Engineer: What surface does this minibinder cover on its target, a carbohydrate-binding protein from a Bacillota bacterium?

Target: MFKNGVLTPDMVSQGEPVTVEYDGLLSRCGADHIYLHYGFDGWHDSRTIPMSHRPVAGYMATVVADGSEEVNFCFKDSANNWDNNSGWNWNCKIK

Starting binder: SEERRRARQERRRRFYKAIAEEFLELARNNREARRKFVRLFSKYTLPGKPLGDPREFLDELLEILRKIDEELAEAMKEIGEKLLQ

The two are predicted to dock like this:
């Protein structure tokens, strides 16, 4: 089920690492390369980084929680297809 | 009004969530269908933009799927029409 295809902490302390795991729409539809697109506190200072593919664990990336309220994120592949959680996106709260 | 626009986008989010879940289940063994689905789906669910019209999405999806797998197209038609009701 693709809504269960993303694993992150619900909340982290500011400045701590956040590991994002992904096995959703893009990987299930055959993407070869997946990228994490993320920003802070309503998509500020957004950036895109490649995710590491592991045969068993799916796609993973770790980012630093450099915002004050939340990390916002979604995913894209190398063909510019996006997975934004059907419009909801994802977030991890920052305390 | 902003409330009406927000309600419409919420209904669209539910549509896109449901149609994708059903599609992935039915098309597990159809790589071509999955690749074309994600391309179309992404066009209608672009980050930072209002969600696209579900009727238009469904019509385009069915046109694509009929060329690939008529049974899958018919199943998705039934699912999509129910979700649009």
């Amino acid at each position: 089920m693709f809504k269960n295809g993303v694993l992150t902490p619900d909340m982290v302390s500011q400045g701590e690492p956040v590991t994002v795991e992904y096995d959703g729409l893009l990987s299930r539809c055959g993407a070869d390369h997946i990228y994490l697109h993320y920003g802070f506190d309503g998509w500020h200072d957004s950036r895109t980084i490649p995710m590491s593919h592991r045969p068993v664990a799916g796609y993973m990336a770790t980012v630093v929680a450099d915002g004050s309220e939340e990390v916002n994120f979604c995913f894209k592949d190398s063909a510019n297809n996006w997975d934004n959680n059907s419009g909801w996106n994802w977030n991890c709260k920052i305390k | 009004s902003e409330e009406r626009r927000r309600a419409r986008q919420e209904r669209r989010r539910r549509f896109y969530k449901a149609i994708a879940e059903e599609f992935l289940e039915l098309a597990r063994n159809n790589r071509e269908a999955r690749r074309k689905f994600v391309r179309l789906f992404s066009k209608y669910t672009l980050p930072g933009k209002p969600l696209g019209d579900p009727r238009e999405f469904l019509d385009e999806l069915l046109e694509i799927l009929r060329k690939i797998d008529e049974e899958l197209a018919e199943a998705m038609k039934e699912i999509g029409e129910k979700l649009l009701q």

Analyst: Its first two helices cover the target's helical patch around L25 and C29, a strand carrying N81 and W82, and the loop running on to W88. All structures and outcomes here are computed, not measured.

Engineer: Binder residues A20 and A73 make no lasting target contact. Is binding gained or reduced with A20R and A73V?

Analyst: Neither; predicted binding is about unchanged, so the start remains the running best. R20 meets target L25 and forms a salt bridge with target D83, while V73 stays uninvolved. New contacts need not bring a net gain.

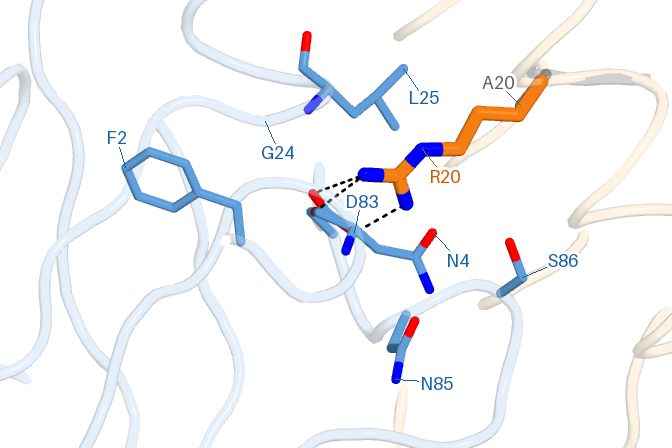
A20R near target L25 and D83, with the old side chain gray, the new one orange and target residues blue. Dashes in these pictures mark polar contacts in a single prediction; the text follows the consensus of the predictions, so the two can differ.

Engineer: Binder R35, in helix 2, hydrogen-bonds to the backbone of target G30. How do you rate R35Y for binding?

Analyst: Harmful, most likely. The mutant has no reliable predicted placement. A rigid ring may be a poor substitute for arginine's flexible, charged reach.

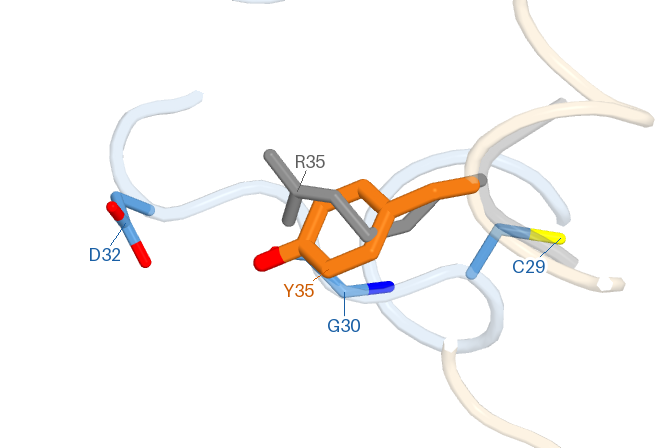
R35Y beside target C29, G30 and D32.

Engineer: Binder R13 rests on target G87 and W88, while binder S42 touches target N81 and hydrogen-bonds to the target's W82 backbone. Would R13M with S42T disrupt binding?

Analyst: No, the pair enhances predicted binding and is carried forward. M13 keeps the same partners, and T42 keeps serine's contacts while adding packing against target W82. Threonine's extra methyl may help, as may nonpolar methionine against tryptophan, but their effects can't be separated.

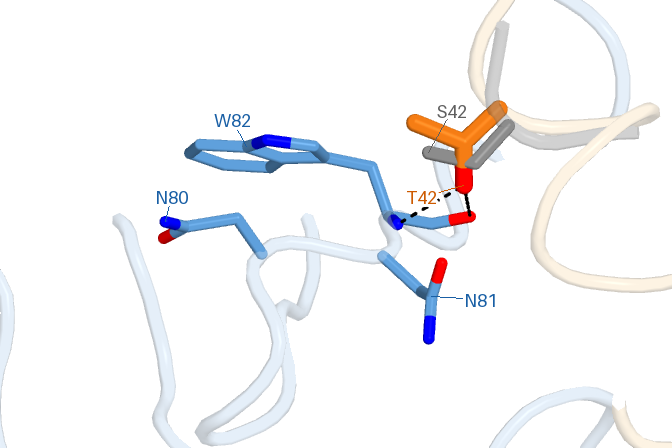
S42T with target N80, N81 and W82.

Engineer: In helix 2, binder R34 hydrogen-bonds to the target's R28 backbone and lies against target C29. Does R34A give better affinity than the running best has?

Analyst: No, far poorer predicted affinity, with no dependable bound arrangement. Alanine is probably too short to cover target C29.

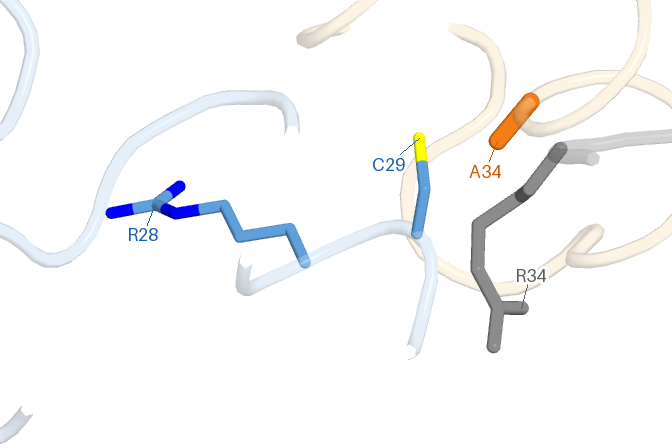
R34A beside target R28 and C29.

Engineer: In binder helix 1, E10 has no consistent target partner and R14 only grazes target W88. Would E10D with R14I make the binder better?

Analyst: Probably not; it looks far worse, and no clear complex is predicted. The sparse contacts don't explain that. Both new residues favor helices less, so helix 1 may suffer.

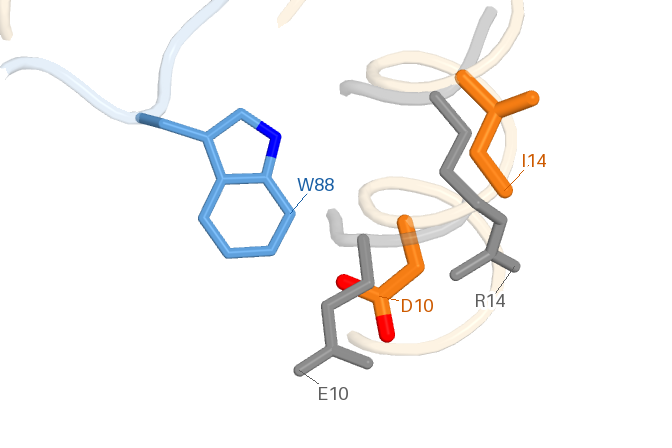
E10D and R14I with target W88.

Engineer: On the same helix, binder Y16 just brushes target S86. Is binding gained or reduced with Y16W?

Analyst: Greatly reduced, the prediction says, leaving the binder's position uncertain. So faint a contact explains little, though the larger ring might not fit.

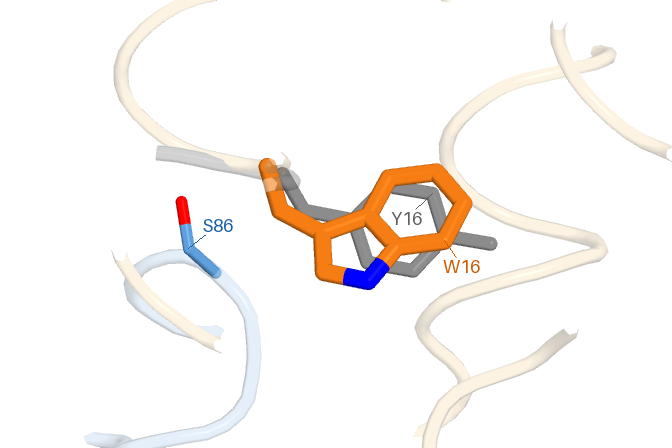
Y16W near target S86.

Engineer: Binder R35 now only skims target C29 and G30, while binder V38 nestles among target L25, C29 and N81. How do you rate R35F with V38W?

Analyst: Very harmful, most likely; no convincing complex is predicted. Tryptophan may overfill valine's space, and phenylalanine removes a charge. Either could be responsible.

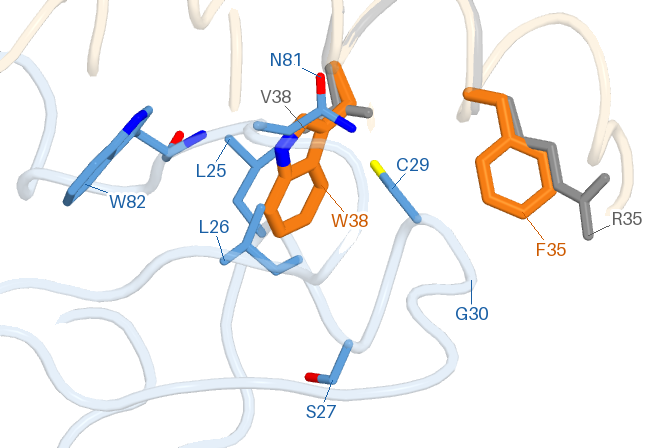
V38W and R35F overlaid on the earlier design's pose, near target L25, C29, G30 and N81.

Engineer: Binder L24 leans on target L25 and R28. Binder R39 hydrogen-bonds to target N81 and the target's A79 backbone. Would L24W with R39N disrupt binding?

Analyst: Yes, predicted binding is severely disrupted, with no trustworthy placement. Tryptophan could crowd the target's helix, but this mutant alone can't assign blame.

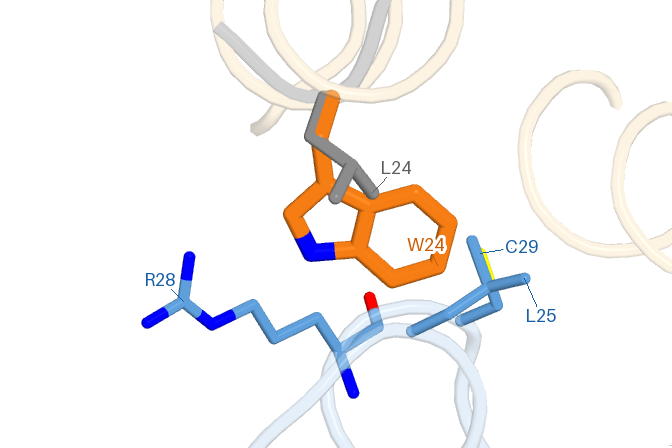
L24W superimposed on the earlier design's pose, beside target L25, R28 and C29.

Engineer: Binder F37 sits against target L25, and L46, in a binder loop, scarcely reaches target N84. Do F37W and L46A give better affinity than the running best has?

Analyst: No, much poorer affinity is expected, and the bound geometry is unresolved. Extra bulk near target L25 or lost support for the binder's loop might account for it.

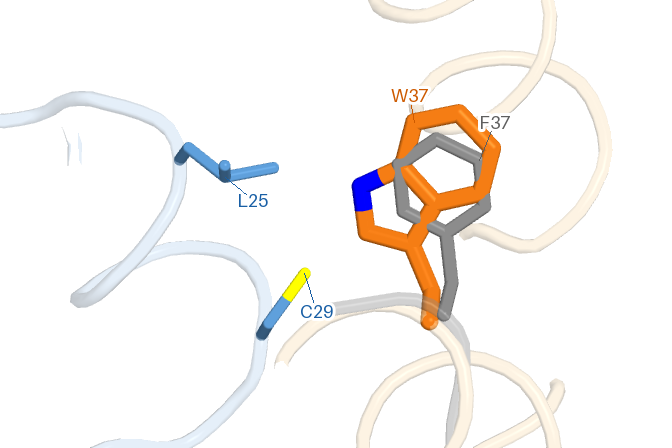
F37W laid over the earlier design's pose, with target L25 and C29.

Engineer: Back to binder R39 in helix 2, with its hydrogen bonds to target A79 and N81. Would R39Q make the binder better?

Analyst: Probably not; it looks about unchanged in the prediction and isn't kept. Q39 loses both bonds and only grazes target N81, suggesting that arginine brings little net benefit here.

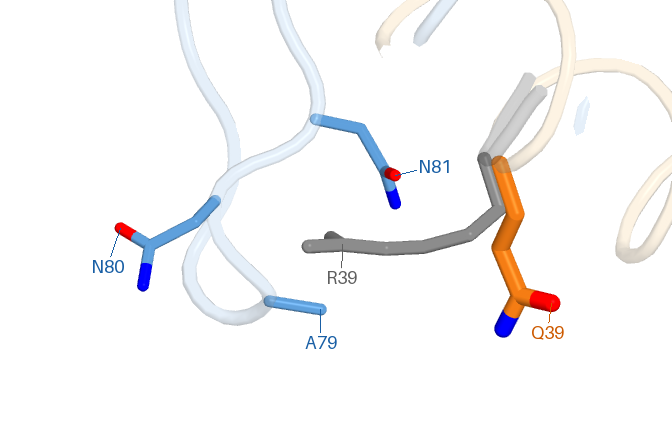
R39Q near target A79, N80 and N81.

Engineer: At that same arginine, is binding gained or reduced with R39N alone?

Analyst: Gained, by a large predicted margin, making this the running best. N39 hardly touches target N81, but binder R35 now forms a salt bridge with target D77, hydrogen-bonds to the target's C29 backbone and rests on target G30. Asparagine, shorter than arginine or glutamine, may give R35 room to settle. This also points to L24W as the trouble in the earlier pair.

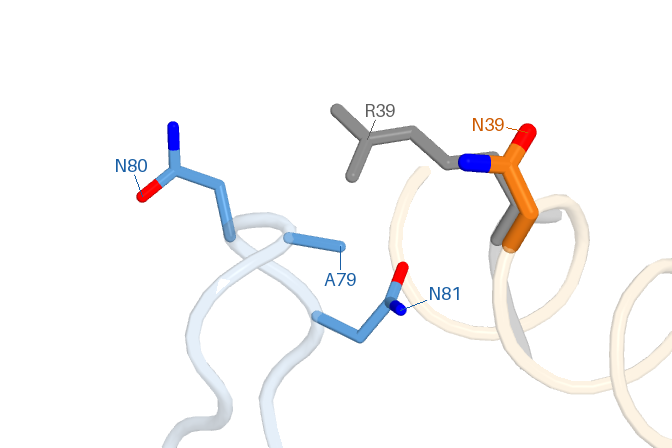
R39N near target A79, N80 and N81.

Engineer: With binder R35 engaging target C29, G30 and D77, how do you rate R35E?

Analyst: Very harmful, most likely. The prediction finds no credible docking. Glutamate would put negative charge near target D77, plausibly turning attraction into repulsion.

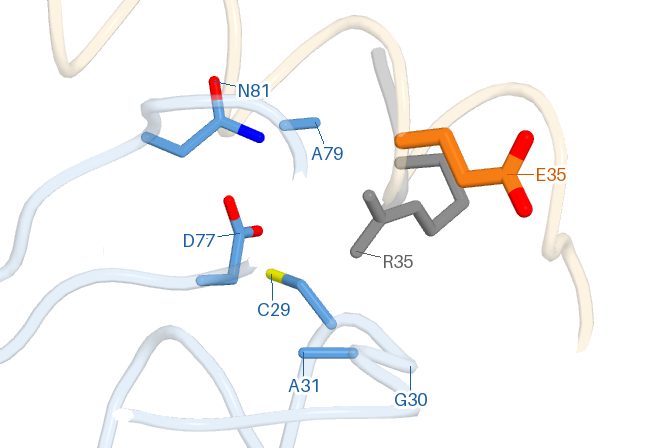
R35E with target C29, G30 and D77.

Engineer: The binder's own R28, in a loop, has no regular target contact, and its F41, in helix 2, presses on target L25. Would R28A with F41H disrupt binding?

Analyst: No, they greatly enhance predicted binding, and both join the running best. H41 still meets target L25, A28 stays out of contact, and binder N39 gains a hydrogen bond to target N81. A smaller, more polar ring may seat the helix better, although neither replacement is isolated.

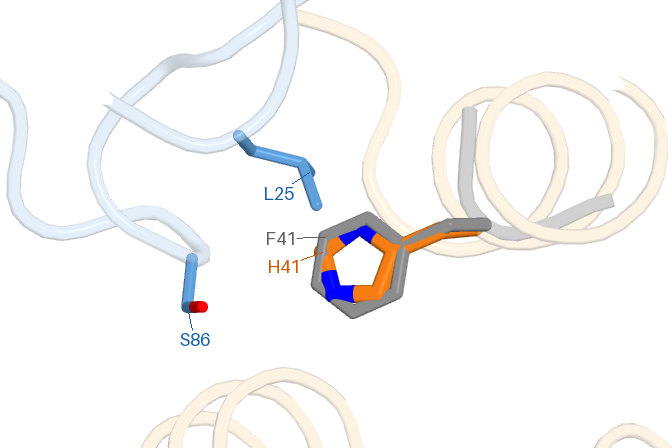
F41H beside target L25 and S86.

Engineer: Binder R34 still holds the target's R28 backbone and C29, while binder loop residue L51 lightly touches target S86. Do R34L and L51H give better affinity than the running best has?

Analyst: No, about equal predicted affinity, so neither is kept. L34 covers target C29 without arginine's hydrogen bond, H51 hydrogen-bonds to the target's S86 backbone, and binder N39 loses its bond to target N81. Gains and losses may cancel, or packing may be what matters most at binder position 34.

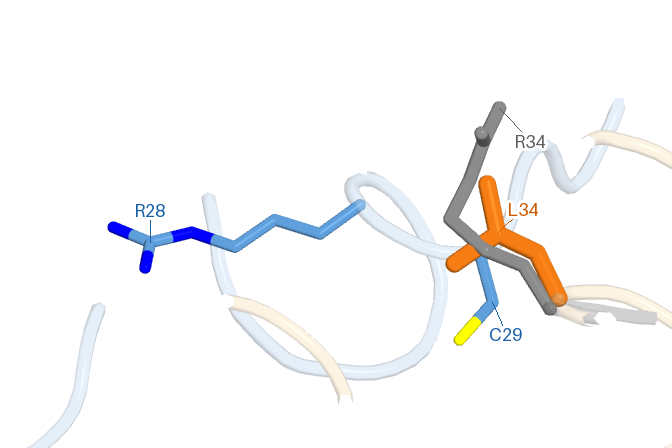
R34L beside target R28 and C29.

Engineer: Take that same R34 together with binder H41, which lies against target L25. Would R34H with H41L make the binder better?

Analyst: Probably not; it looks far worse, with no reliable modelled interface. Histidine may cover target C29 less well than arginine or leucine, or binder position 41 may need a ring. The pair leaves that open.

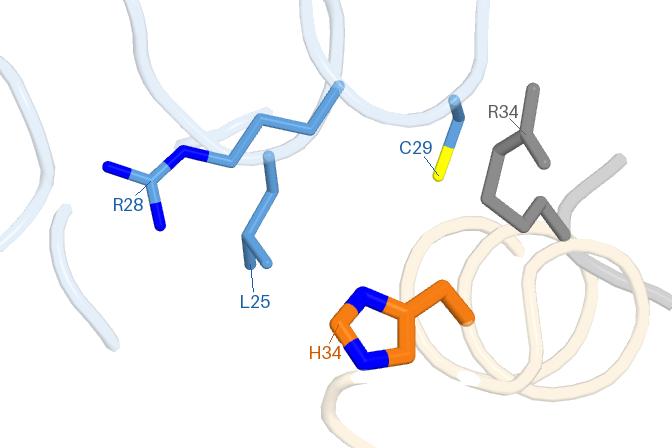
R34H with target L25, R28 and C29.

Engineer: In binder helix 2, R31 hydrogen-bonds to the target's G30 backbone, and V38 contacts target L25, C29 and N81. Is binding gained or reduced with R31Y and V38M?

Analyst: Reduced, according to the prediction. Y31 trades the bond for packing against target G30, M38 adds target L26 to valine's partners, and binder A20 reaches target L25. However, binder N39 loses its bond to target N81. The added packing may come at the expense of polar contacts, through either replacement.

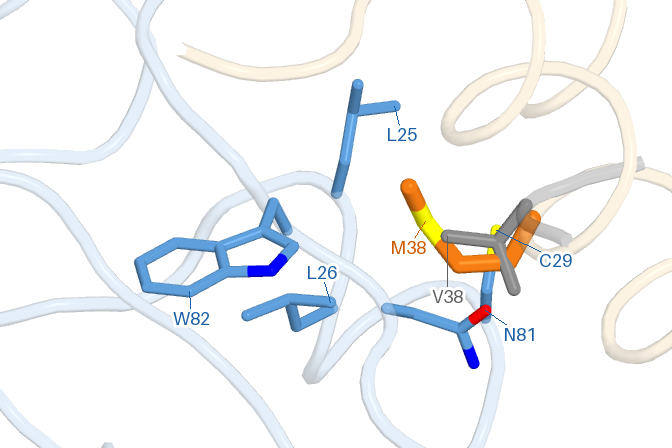
V38M among target L25, L26, C29, N81 and W82.

Engineer: Which design is best overall?

Analyst: The one carrying R13M, R28A, R39N, F41H and S42T. It has a confidently modelled interface and is predicted to bind far better than the start.

Its sequence: SEERRRARQERRMRFYKAIAEEFLELAANNREARRKFVNLHTKYTLPGKPLGDPREFLDELLEILRKIDEELAEAMKEIGEKLLQ

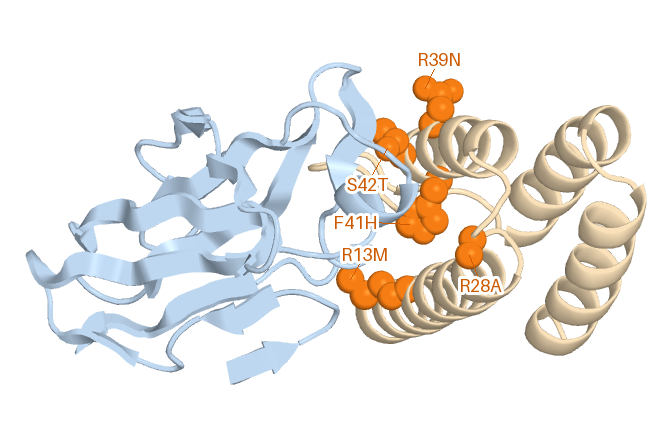
The whole final complex, with the target pale blue, the binder pale orange and side chains that differ from the start as orange spheres.

Engineer: What does this target want from a binder?

Analyst: The predictions favor moderately sized side chains around target L25 and C29: nonpolar binder L24 and V38, a compact ring like H41, and arginine or possibly leucine at binder position 34. Along the target's strand they favor short polar residues, binder N39 and T42, with N39 the clearest single gain. Arginine is preferred at binder position 35, probably because it can reach target D77.

Around that center, binder M13 covers target G87 and W88, binder P47 rests on target W82, and binder R31 hydrogen-bonds to the target's G30 backbone. The backbones of binder K17 and T45 bond to target S86 and N84, respectively.

The predictions argue against acidic or aromatic residues at binder position 35, and against alanine at 34. Every mutant adding tryptophan, at 16, 24, 37 or 38, fares far worse, though most carry a second replacement. A close fit that preserves polar contacts appears to serve better than added bulk.